# Shaping an antibody against a thioredoxin-like fold

The target is a bacterial thioredoxin-like fold domain-containing protein, possibly just one domain of it. The site combines two helical stretches with neighbouring loops, offering both hydrophobic and positively charged side chains.

Target sequence: MKIEVLGPGCKRCDQLYDNVKSAILGDEGATGIHLEKINDIHYFAKMGVFMTPGLIINGKTVSAGKVLSVEEIKAKIKENL

Starting antibody Fv: VH: QVQLQESGPGLVAPSQSLSITCTVSGFSLTNYYVNWVRQPPGKGLEWLGMITVDGTTHYNSALKSRLSISKDNSKSQVFLKMNSLHTDDTARYYCARKNNYALDYWGQGTTLTVSS VL: DIVLTQSPASLSASVGETVTITCRASGNDTDNFAWYQQKQGKSPQLLVYYIDDLEDGVPSRFSGSGSGTQYSLKINSLQPDDFGSYYCQHMDGGTLTFGGGTKLEIK

Computed backbone of the complex, before any changes:
Amino acid sequence: MKIEVLGPGCKRCDQLYDNVKSAILGDEGATGIHLEKINDIHYFAKMGVFMTPGLIINGKTVSAGKVLSVEEIKAKIKENL
Amino acid sequence: QVQLQESGPGLVAPSQSLSITCTVSGFSLTNYYVNWVRQPPGKGLEWLGMITVDGTTHYNSALKSRLSISKDNSKSQVFLKMNSLHTDDTARYYCARKNNYALDYWGQGTTLTVSS
Amino acid sequence: DIVLTQSPASLSASVGETVTITCRASGNDTDNFAWYQQKQGKSPQLLVYYIDDLEDGVPSRFSGSGSGTQYSLKINSLQPDDFGSYYCQHMDGGTLTFGGGTKLEIK
Repeated sequence: MKIEVLGPGCKRCDQLYDNVKSAILGDEGATGIHLEKINDIHYFAKMGVFMTPGLIINGKTVSAGKVLSVEEIKAKIKENL
Repeated sequence: QVQLQESGPGLVAPSQSLSITCTVSGFSLTNYYVNWVRQPPGKGLEWLGMITVDGTTHYNSALKSRLSISKDNSKSQVFLKMNSLHTDDTARYYCARKNNYALDYWGQGTTLTVSS
Repeated sequence: DIVLTQSPASLSASVGETVTITCRASGNDTDNFAWYQQKQGKSPQLLVYYIDDLEDGVPSRFSGSGSGTQYSLKINSLQPDDFGSYYCQHMDGGTLTFGGGTKLEIK
């Protein structure tokens, strides 16, 4: 599973990234997840992320312009297993 | 210094078409989106649409059938076209740069009057 | 599309007062909420983005707040230079929506 956090490195983008790390760490089924940050506005436009932070799971945009909670991220991960 | 400047025809008859050019400097159209916003006299702001870095367009759903936004990155220009003008389209028309969160720089705007 | 209900439509206040302008959104899909100031005869200027972040150069007497569907702009210690119109703005997907505006007049 590949998870990408899209943003220019603002505090909200960092918070979403930390929340994703917490969601992965606490999830027994989350082994083999590759997590990365992406700061590329052309990629944001390609993925339909017009407001950062964005969250991409397995090449699909699941959220944009929102800092998801740890529980919301766990739900999104489960939906994309 | 970031600048945006609109230029348009000023006065147009009903049923005709509007063409406004936004000329930008101090940034590249490959790095920022550009939005169009209008303001009728004494009234509030109305978003018209935007063009992304990749040239994809998004429009106000109420006006979509009459609007076209395009750009020329090499000329640093963004174009707004609106067909089938009504007197209700009388407004000041702005272009504005969008970063990842808001419209951070605006042009001075150009006034369009639609009158017979 | 998101509908923004901004209130009040107009407001009179004295220099040194604290005023609050509110904006209610019909949905809450993003944290992307901004406030703009438009002085008479001028273009709008960005004040606040991401609900509560001040744009560079904006005085700290301005503050944004909000959650869910309710958002506020607060101006502490109102100055003569603060009069004009204020607009909230929300973005949903690739579309933007402005509130109806608040005209702030100095008493």

H: and L: mark the binder's heavy and light chains, each numbered sequentially; unprefixed residues belong to the target. Every structure and binding effect here is computed, not measured. Each round alters the working design, the best so far.

## Around Phe50 and Arg12

Problem: H:Tyr33 packs against Ile41, Ala45 and Phe50. H:Lys98 bonds to Phe50's backbone and touches Met51, while L:Asp31 meets Gly65, Lys66 and Val67. What does H:Y33W/H:K98Q/L:D31Y do?

Solution: It is a far poorer predicted binder, with no reliable placement on the target. The larger rings may crowd the interface, but no single swap can be blamed.

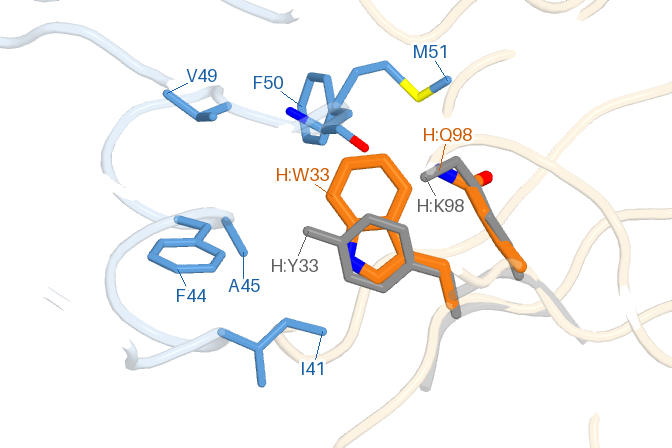
H:Y33W/H:K98Q overlaid on the earlier pose near Ile41, Ala45, Phe50 and Met51, with old side chains gray, new ones orange and target residues blue. Each close-up shows one of several predicted models, with close polar atoms joined by dashes; some don't hold up in repeat predictions, and the text doesn't count them.

Problem: H:Thr30 hydrogen-bonds through its backbone to His42, H:Asn100 pairs backbones with Thr52, and L:Asp52 forms a salt bridge with Arg12. How does H:T30F/H:N100G/L:D52S fare?

Solution: It comes out far behind in the prediction, its position uncertain. Glycine may loosen the loop that holds Thr52.

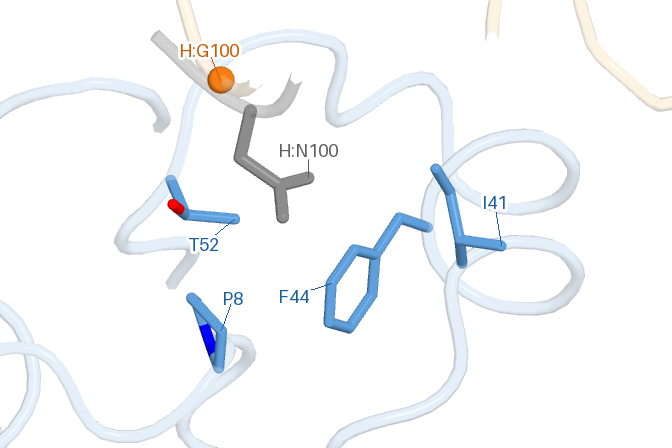
H:N100G overlaid on the earlier pose beside Pro8, Ile41, Phe44 and Thr52.

Problem: H:His58 rests on Phe50, L:Asn32 on Met51, and L:Asp53 pairs with Lys11 and Arg12. What follows from H:H58T/L:N32S/L:D53F?

Solution: Predicted binding is much poorer, and no trustworthy pose emerges. Shrinking two packing residues while removing a complementary charge may cost too much.

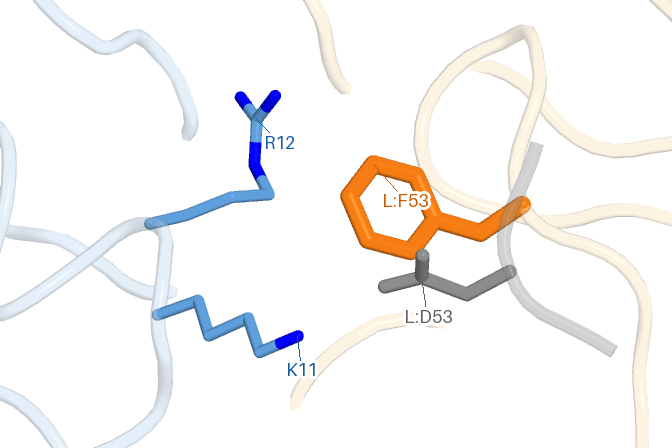
L:D53F with Lys11 and Arg12.

Problem: What about H:Y33L/L:D52S, which changes the ring on Ile41, Ala45 and Phe50 and one of Arg12's acidic partners?

Solution: The prediction is about level. H:Leu33 only grazes Phe50, and L:Ser52 hardly reaches Arg12. The contacts do not explain why these losses are tolerated. The starting antibody remains the working design.

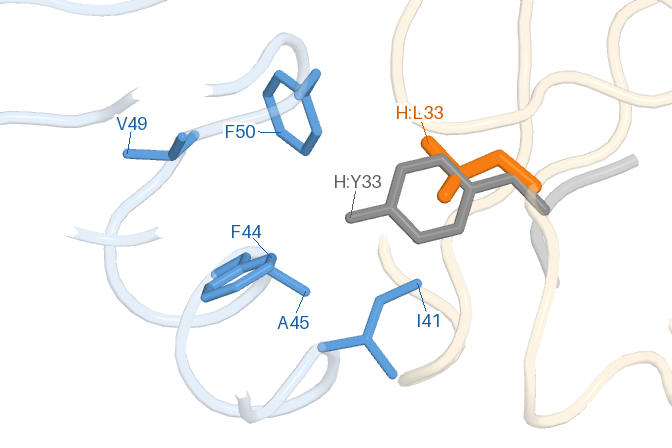
H:Y33L beside Ile41, Ala45 and Phe50.

## CDR-H3 and the first loop of each chain

Problem: H:Asp54 hydrogen-bonds to His42, H:Asn100 touches only Thr52, and L:Thr30 brushes Ala64 and Gly65. Where does H:D54N/H:N100F/L:T30N land?

Solution: It comes out ahead in the prediction and becomes the working design. H:Phe100 gives up the backbone bond but covers Pro8, Ile41, Phe44 and Thr52. H:Asn54, whose amide can donate a hydrogen bond, adds one to His42's backbone and packs against His42 and Ala45. L:Asn30 settles on Gly65, though L:Asp31 loses its bond to Val67. Burying more hydrophobic surface plausibly contributes.

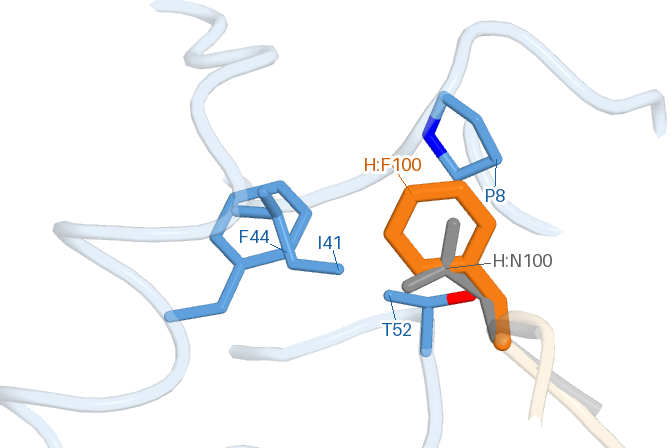
H:N100F among Pro8, Ile41, Phe44 and Thr52.

Problem: H:Tyr33 still lies on Ile41, Ala45 and Phe50, while L:Asn28 has no steady partner. What does H:Y33F/L:N28Y change?

Solution: This is a better predicted binder, and both swaps are kept. H:Phe33 preserves the packing, suggesting that the hydroxyl is dispensable. L:Tyr28 leans on Lys66, and the backbone of L:Asp29 bonds to that lysine. Either swap could supply the gain.

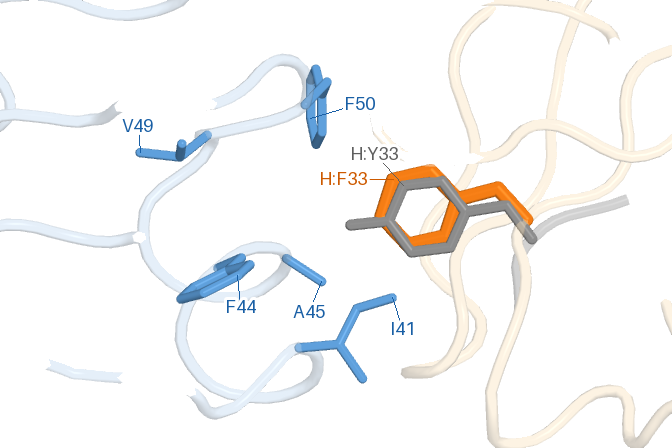
H:Y33F against Ile41, Ala45 and Phe50.

Problem: H:Tyr32 makes no lasting contact, H:Phe100 spans Pro8, Ile41, Phe44 and Thr52, and L:Asn32 touches Met51. How does H:Y32N/H:F100L/L:N32V compare?

Solution: It moves ahead in the prediction, becoming the working design. H:Leu100 lets go of Ile41 but retains the other partners and restores the backbone bond with Thr52. L:Val32 packs against Met51 and Gly65, and L:Asn30 now reaches Met51. H:Asn32 stays clear of the target, and L:Asp29 loses its bond. Leucine may let the backbones meet, while valine probably suits the oily methionine.

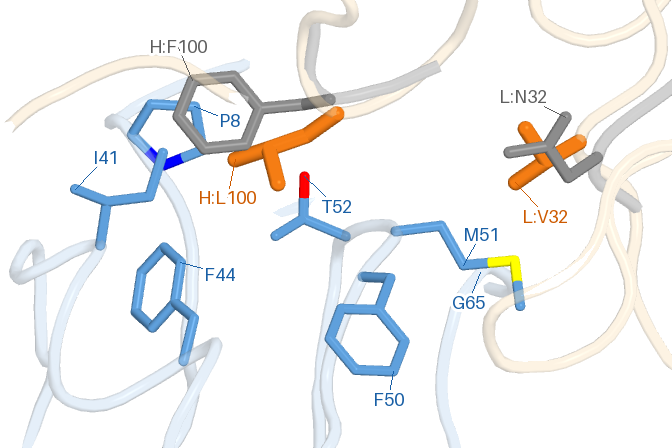
H:F100L/L:N32V around Pro8, Phe44, Met51, Thr52 and Gly65.

Problem: H:Leu100 holds Pro8, Phe44 and Thr52, while L:Asn30 and L:Val32 share Met51 and Gly65. What happens with H:L100F/L:N30T/L:V32N?

Solution: The variant falls far behind in the prediction. H:Phe100 regains Ile41 but forfeits the backbone bond, L:Thr30 merely skims the target, and L:Asn32 lacks the Gly65 contact. Phenylalanine belonged to an earlier gain, so its value seems to depend on its neighbours and on what it replaces.

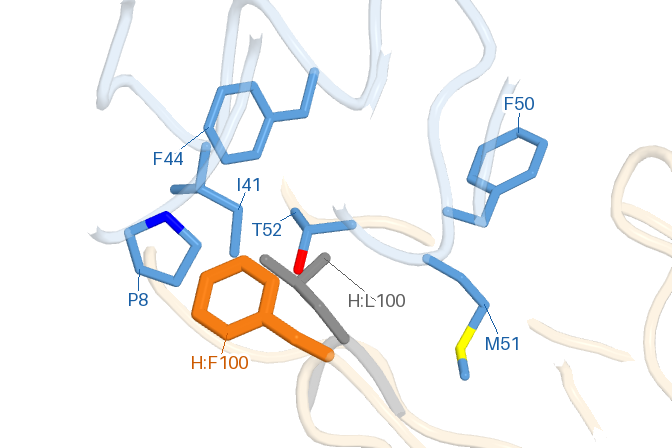
H:L100F near Pro8, Ile41, Phe44 and Thr52.

## From His42 across to Met51

Problem: H:Val53 sits against Ile41 and His42, and L:Met91 against Met51. What is the effect of H:V53L/L:M91W?

Solution: The result is a much poorer predicted binder. L:Trp91 touches Phe50 and Met51, and H:Leu53 trades His42 for Ala45. H:Asn31 picks up a bond to His42, but H:Thr30 loses its own, and H:Phe33 leaves Ile41 and Ala45. The extra bulk seems to displace existing packing.

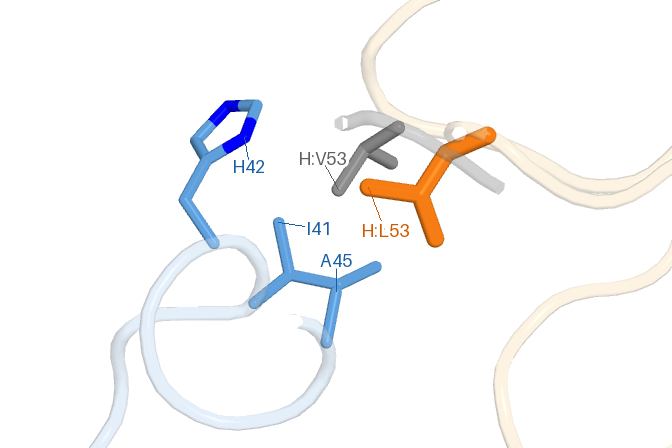
H:V53L beside Ile41, His42 and Ala45.

Problem: L:Asp29 grazes Lys66, and L:Val32 covers Met51 and Gly65. L:Tyr50 packs against Arg12 and Pro53 and bonds to the backbones of Gly65 and Lys66. What comes of L:D29H/L:V32M/L:Y50F?

Solution: Predicted binding is essentially unchanged, so the working design stays. L:His29 remains marginal, and L:Met32 keeps valine's partners. L:Phe50 loses the tyrosine's bonds but adds Gly65 packing and a backbone bond to Arg12, perhaps compensating. Elsewhere, some packing on Met51 and Ala45 slips away.

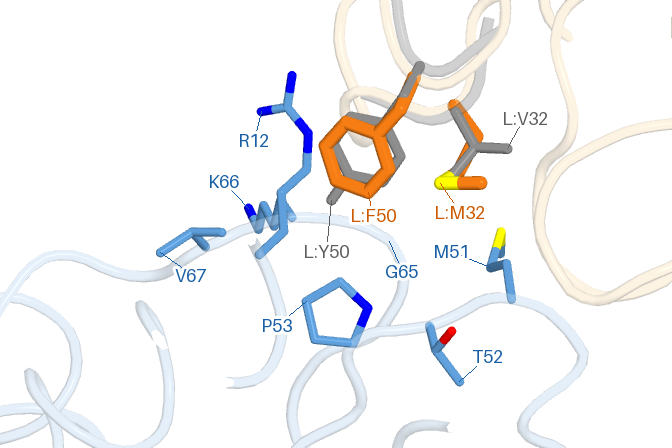
L:Y50F/L:V32M around Arg12, Met51, Pro53, Gly65 and Lys66.

## The Pro8–Thr52 patch and its surroundings

Problem: H:Lys98 bonds to Phe50's backbone, H:Leu100 to Thr52's, and L:Tyr50 to those of Gly65 and Lys66. How does H:K98R/H:L100I/L:Y50F do?

Solution: It trails far behind in the prediction. H:Arg98 keeps its bond, but H:Ile100 loses both Pro8 and the backbone pairing, and H:Asn54 releases His42. L:Phe50 again lacks the tyrosine's bonds, a loss tolerated last round, so suspicion falls on the heavy chain. Isoleucine branches nearer the backbone than leucine and may fit less well.

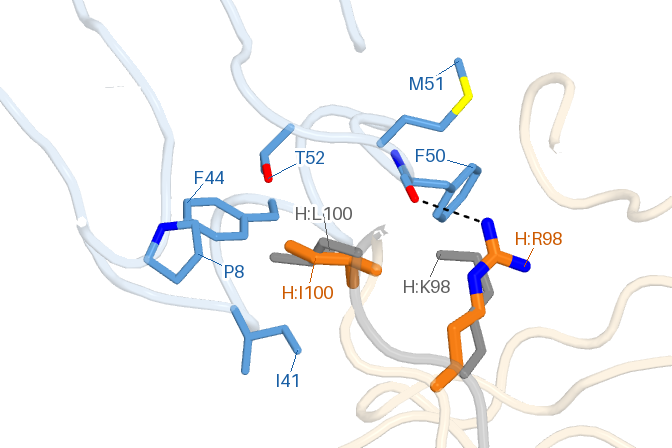
H:L100I/H:K98R near Pro8, Phe44, Phe50 and Thr52.

Problem: H:Tyr101 brushes Pro8, Cys10, Cys13 and Thr52. L:Tyr28 now only skims Lys66, as L:Asp92 does Met51. What does H:Y101R/L:Y28L/L:D92F bring?

Solution: It is a poorer predicted binder. H:Arg101 just grazes Met51, neither new light-chain residue holds a contact, and L:Asn30 leaves Met51. H:Leu100 gains Ile41 and L:Asp31 pairs with Arg12, so the contacts give no clear explanation.

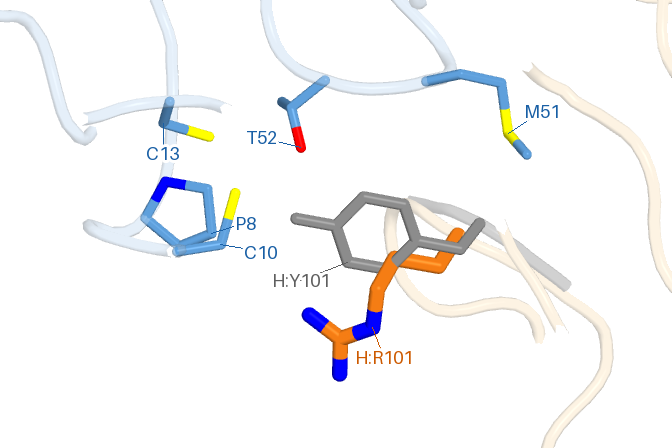
H:Y101R near Pro8, Cys10, Cys13, Met51 and Thr52.

Problem: With H:Leu100 on Pro8, Phe44 and Thr52, and L:Asn30 on Met51 and Gly65, where does H:L100D/L:N30T stand?

Solution: Behind, in the prediction. L:Thr30 keeps both partners, and L:Asp53 gains a salt bridge with Lys11. H:Asp100 hydrogen-bonds to Thr52 but abandons Pro8, Phe44 and the backbone pairing. A carboxylate, costly to strip of water, probably suits this hydrophobic patch poorly.

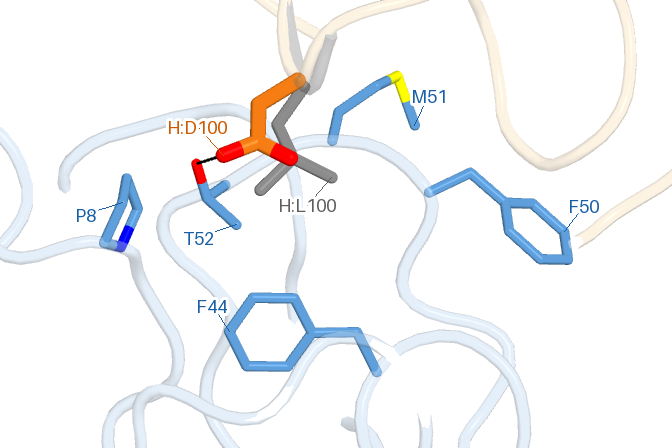
H:L100D beside Pro8, Phe44 and Thr52.

Problem: H:Leu100 occupies that same patch, while L:Tyr28 and L:Asp29 lightly touch Lys66. What about H:L100K/L:Y28A/L:D29E?

Solution: This is a far poorer predicted binder. H:Lys100 retains only Pro8, L:Ala28 has no steady contact, and L:Glu29 stays peripheral. Positive charge appears no more welcome in the patch than negative, though the other swaps may contribute.

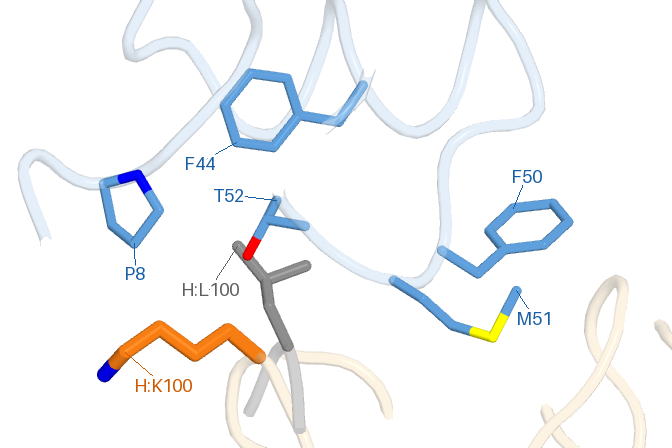
H:L100K beside Pro8, Phe44 and Thr52.

Problem: H:Phe33 packs against Ile41, Ala45 and Phe50, H:Asn54 bonds to His42, and H:Asn99 grazes Phe50. How does H:F33L/H:N54G/H:N99R fare?

Solution: It ends far behind in the prediction, without a dependable pose. H:Leu33 was tolerated in round 4, so the missing amide, the bulky arginine or the combination may be responsible.

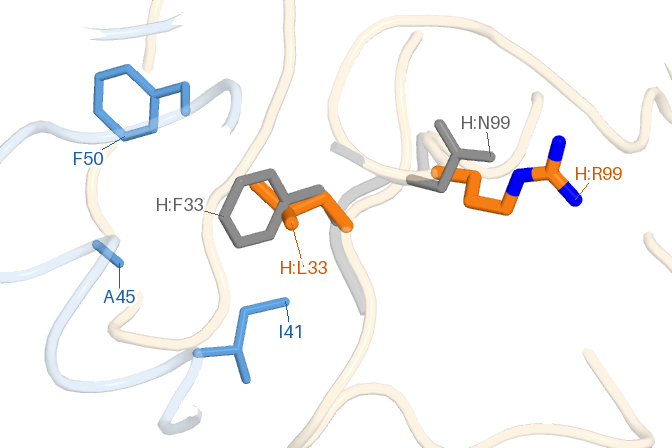
H:F33L/H:N99R overlaid on the earlier pose near Ile41, Ala45 and Phe50.

## The whole interface

The best design comes from round 7 and carries H:Y32N/H:Y33F/H:D54N/H:N100L/L:N28Y/L:T30N/L:N32V. It is a far better predicted binder than the start, with a confidently modelled interface.

Final sequence: VH: QVQLQESGPGLVAPSQSLSITCTVSGFSLTNNFVNWVRQPPGKGLEWLGMITVNGTTHYNSALKSRLSISKDNSKSQVFLKMNSLHTDDTARYYCARKNLYALDYWGQGTTLTVSS VL: DIVLTQSPASLSASVGETVTITCRASGYDNDVFAWYQQKQGKSPQLLVYYIDDLEDGVPSRFSGSGSGTQYSLKINSLQPDDFGSYYCQHMDGGTLTFGGGTKLEIK

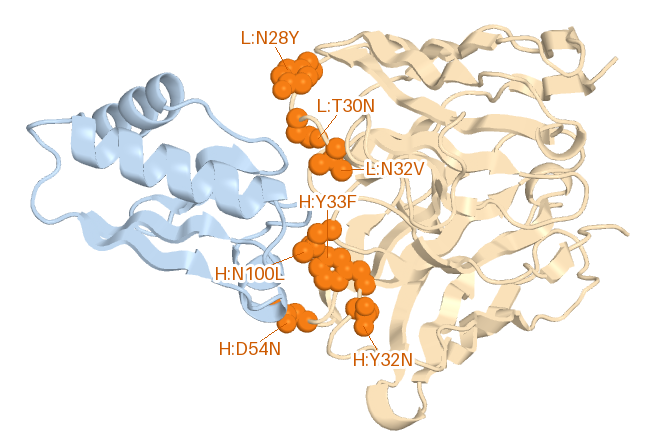
The final complex, with the target pale blue, the binder pale orange and side chains that differ from the start as orange spheres.

Because swaps came in groups, the advice for each position is an inference. The predictions favor uncharged, hydrophobic packing at the centre: H:Leu100 on Pro8 and Phe44 with its backbone paired to Thr52, H:Phe33 on Ile41, Ala45 and Phe50, and valine or perhaps methionine at L:32 on Met51 and Gly65. H:Met50, H:Thr52 and H:His58 also surround Phe50, while H:Val53 rests on Ile41 and L:Met91 on Met51.

Around this core they favor H:Asn54 bonding to His42, H:Lys98 to Phe50's backbone, L:Asn30 and L:Asp31 along Gly65, and an aromatic ring at L:50 on Arg12 and Pro53. L:Asp52 and L:Asp53 complement Arg12, though the former may be dispensable. The predictions discourage charge, glycine or isoleucine at H:100, enlarging H:53 and L:91 together, and removing several established contacts at once.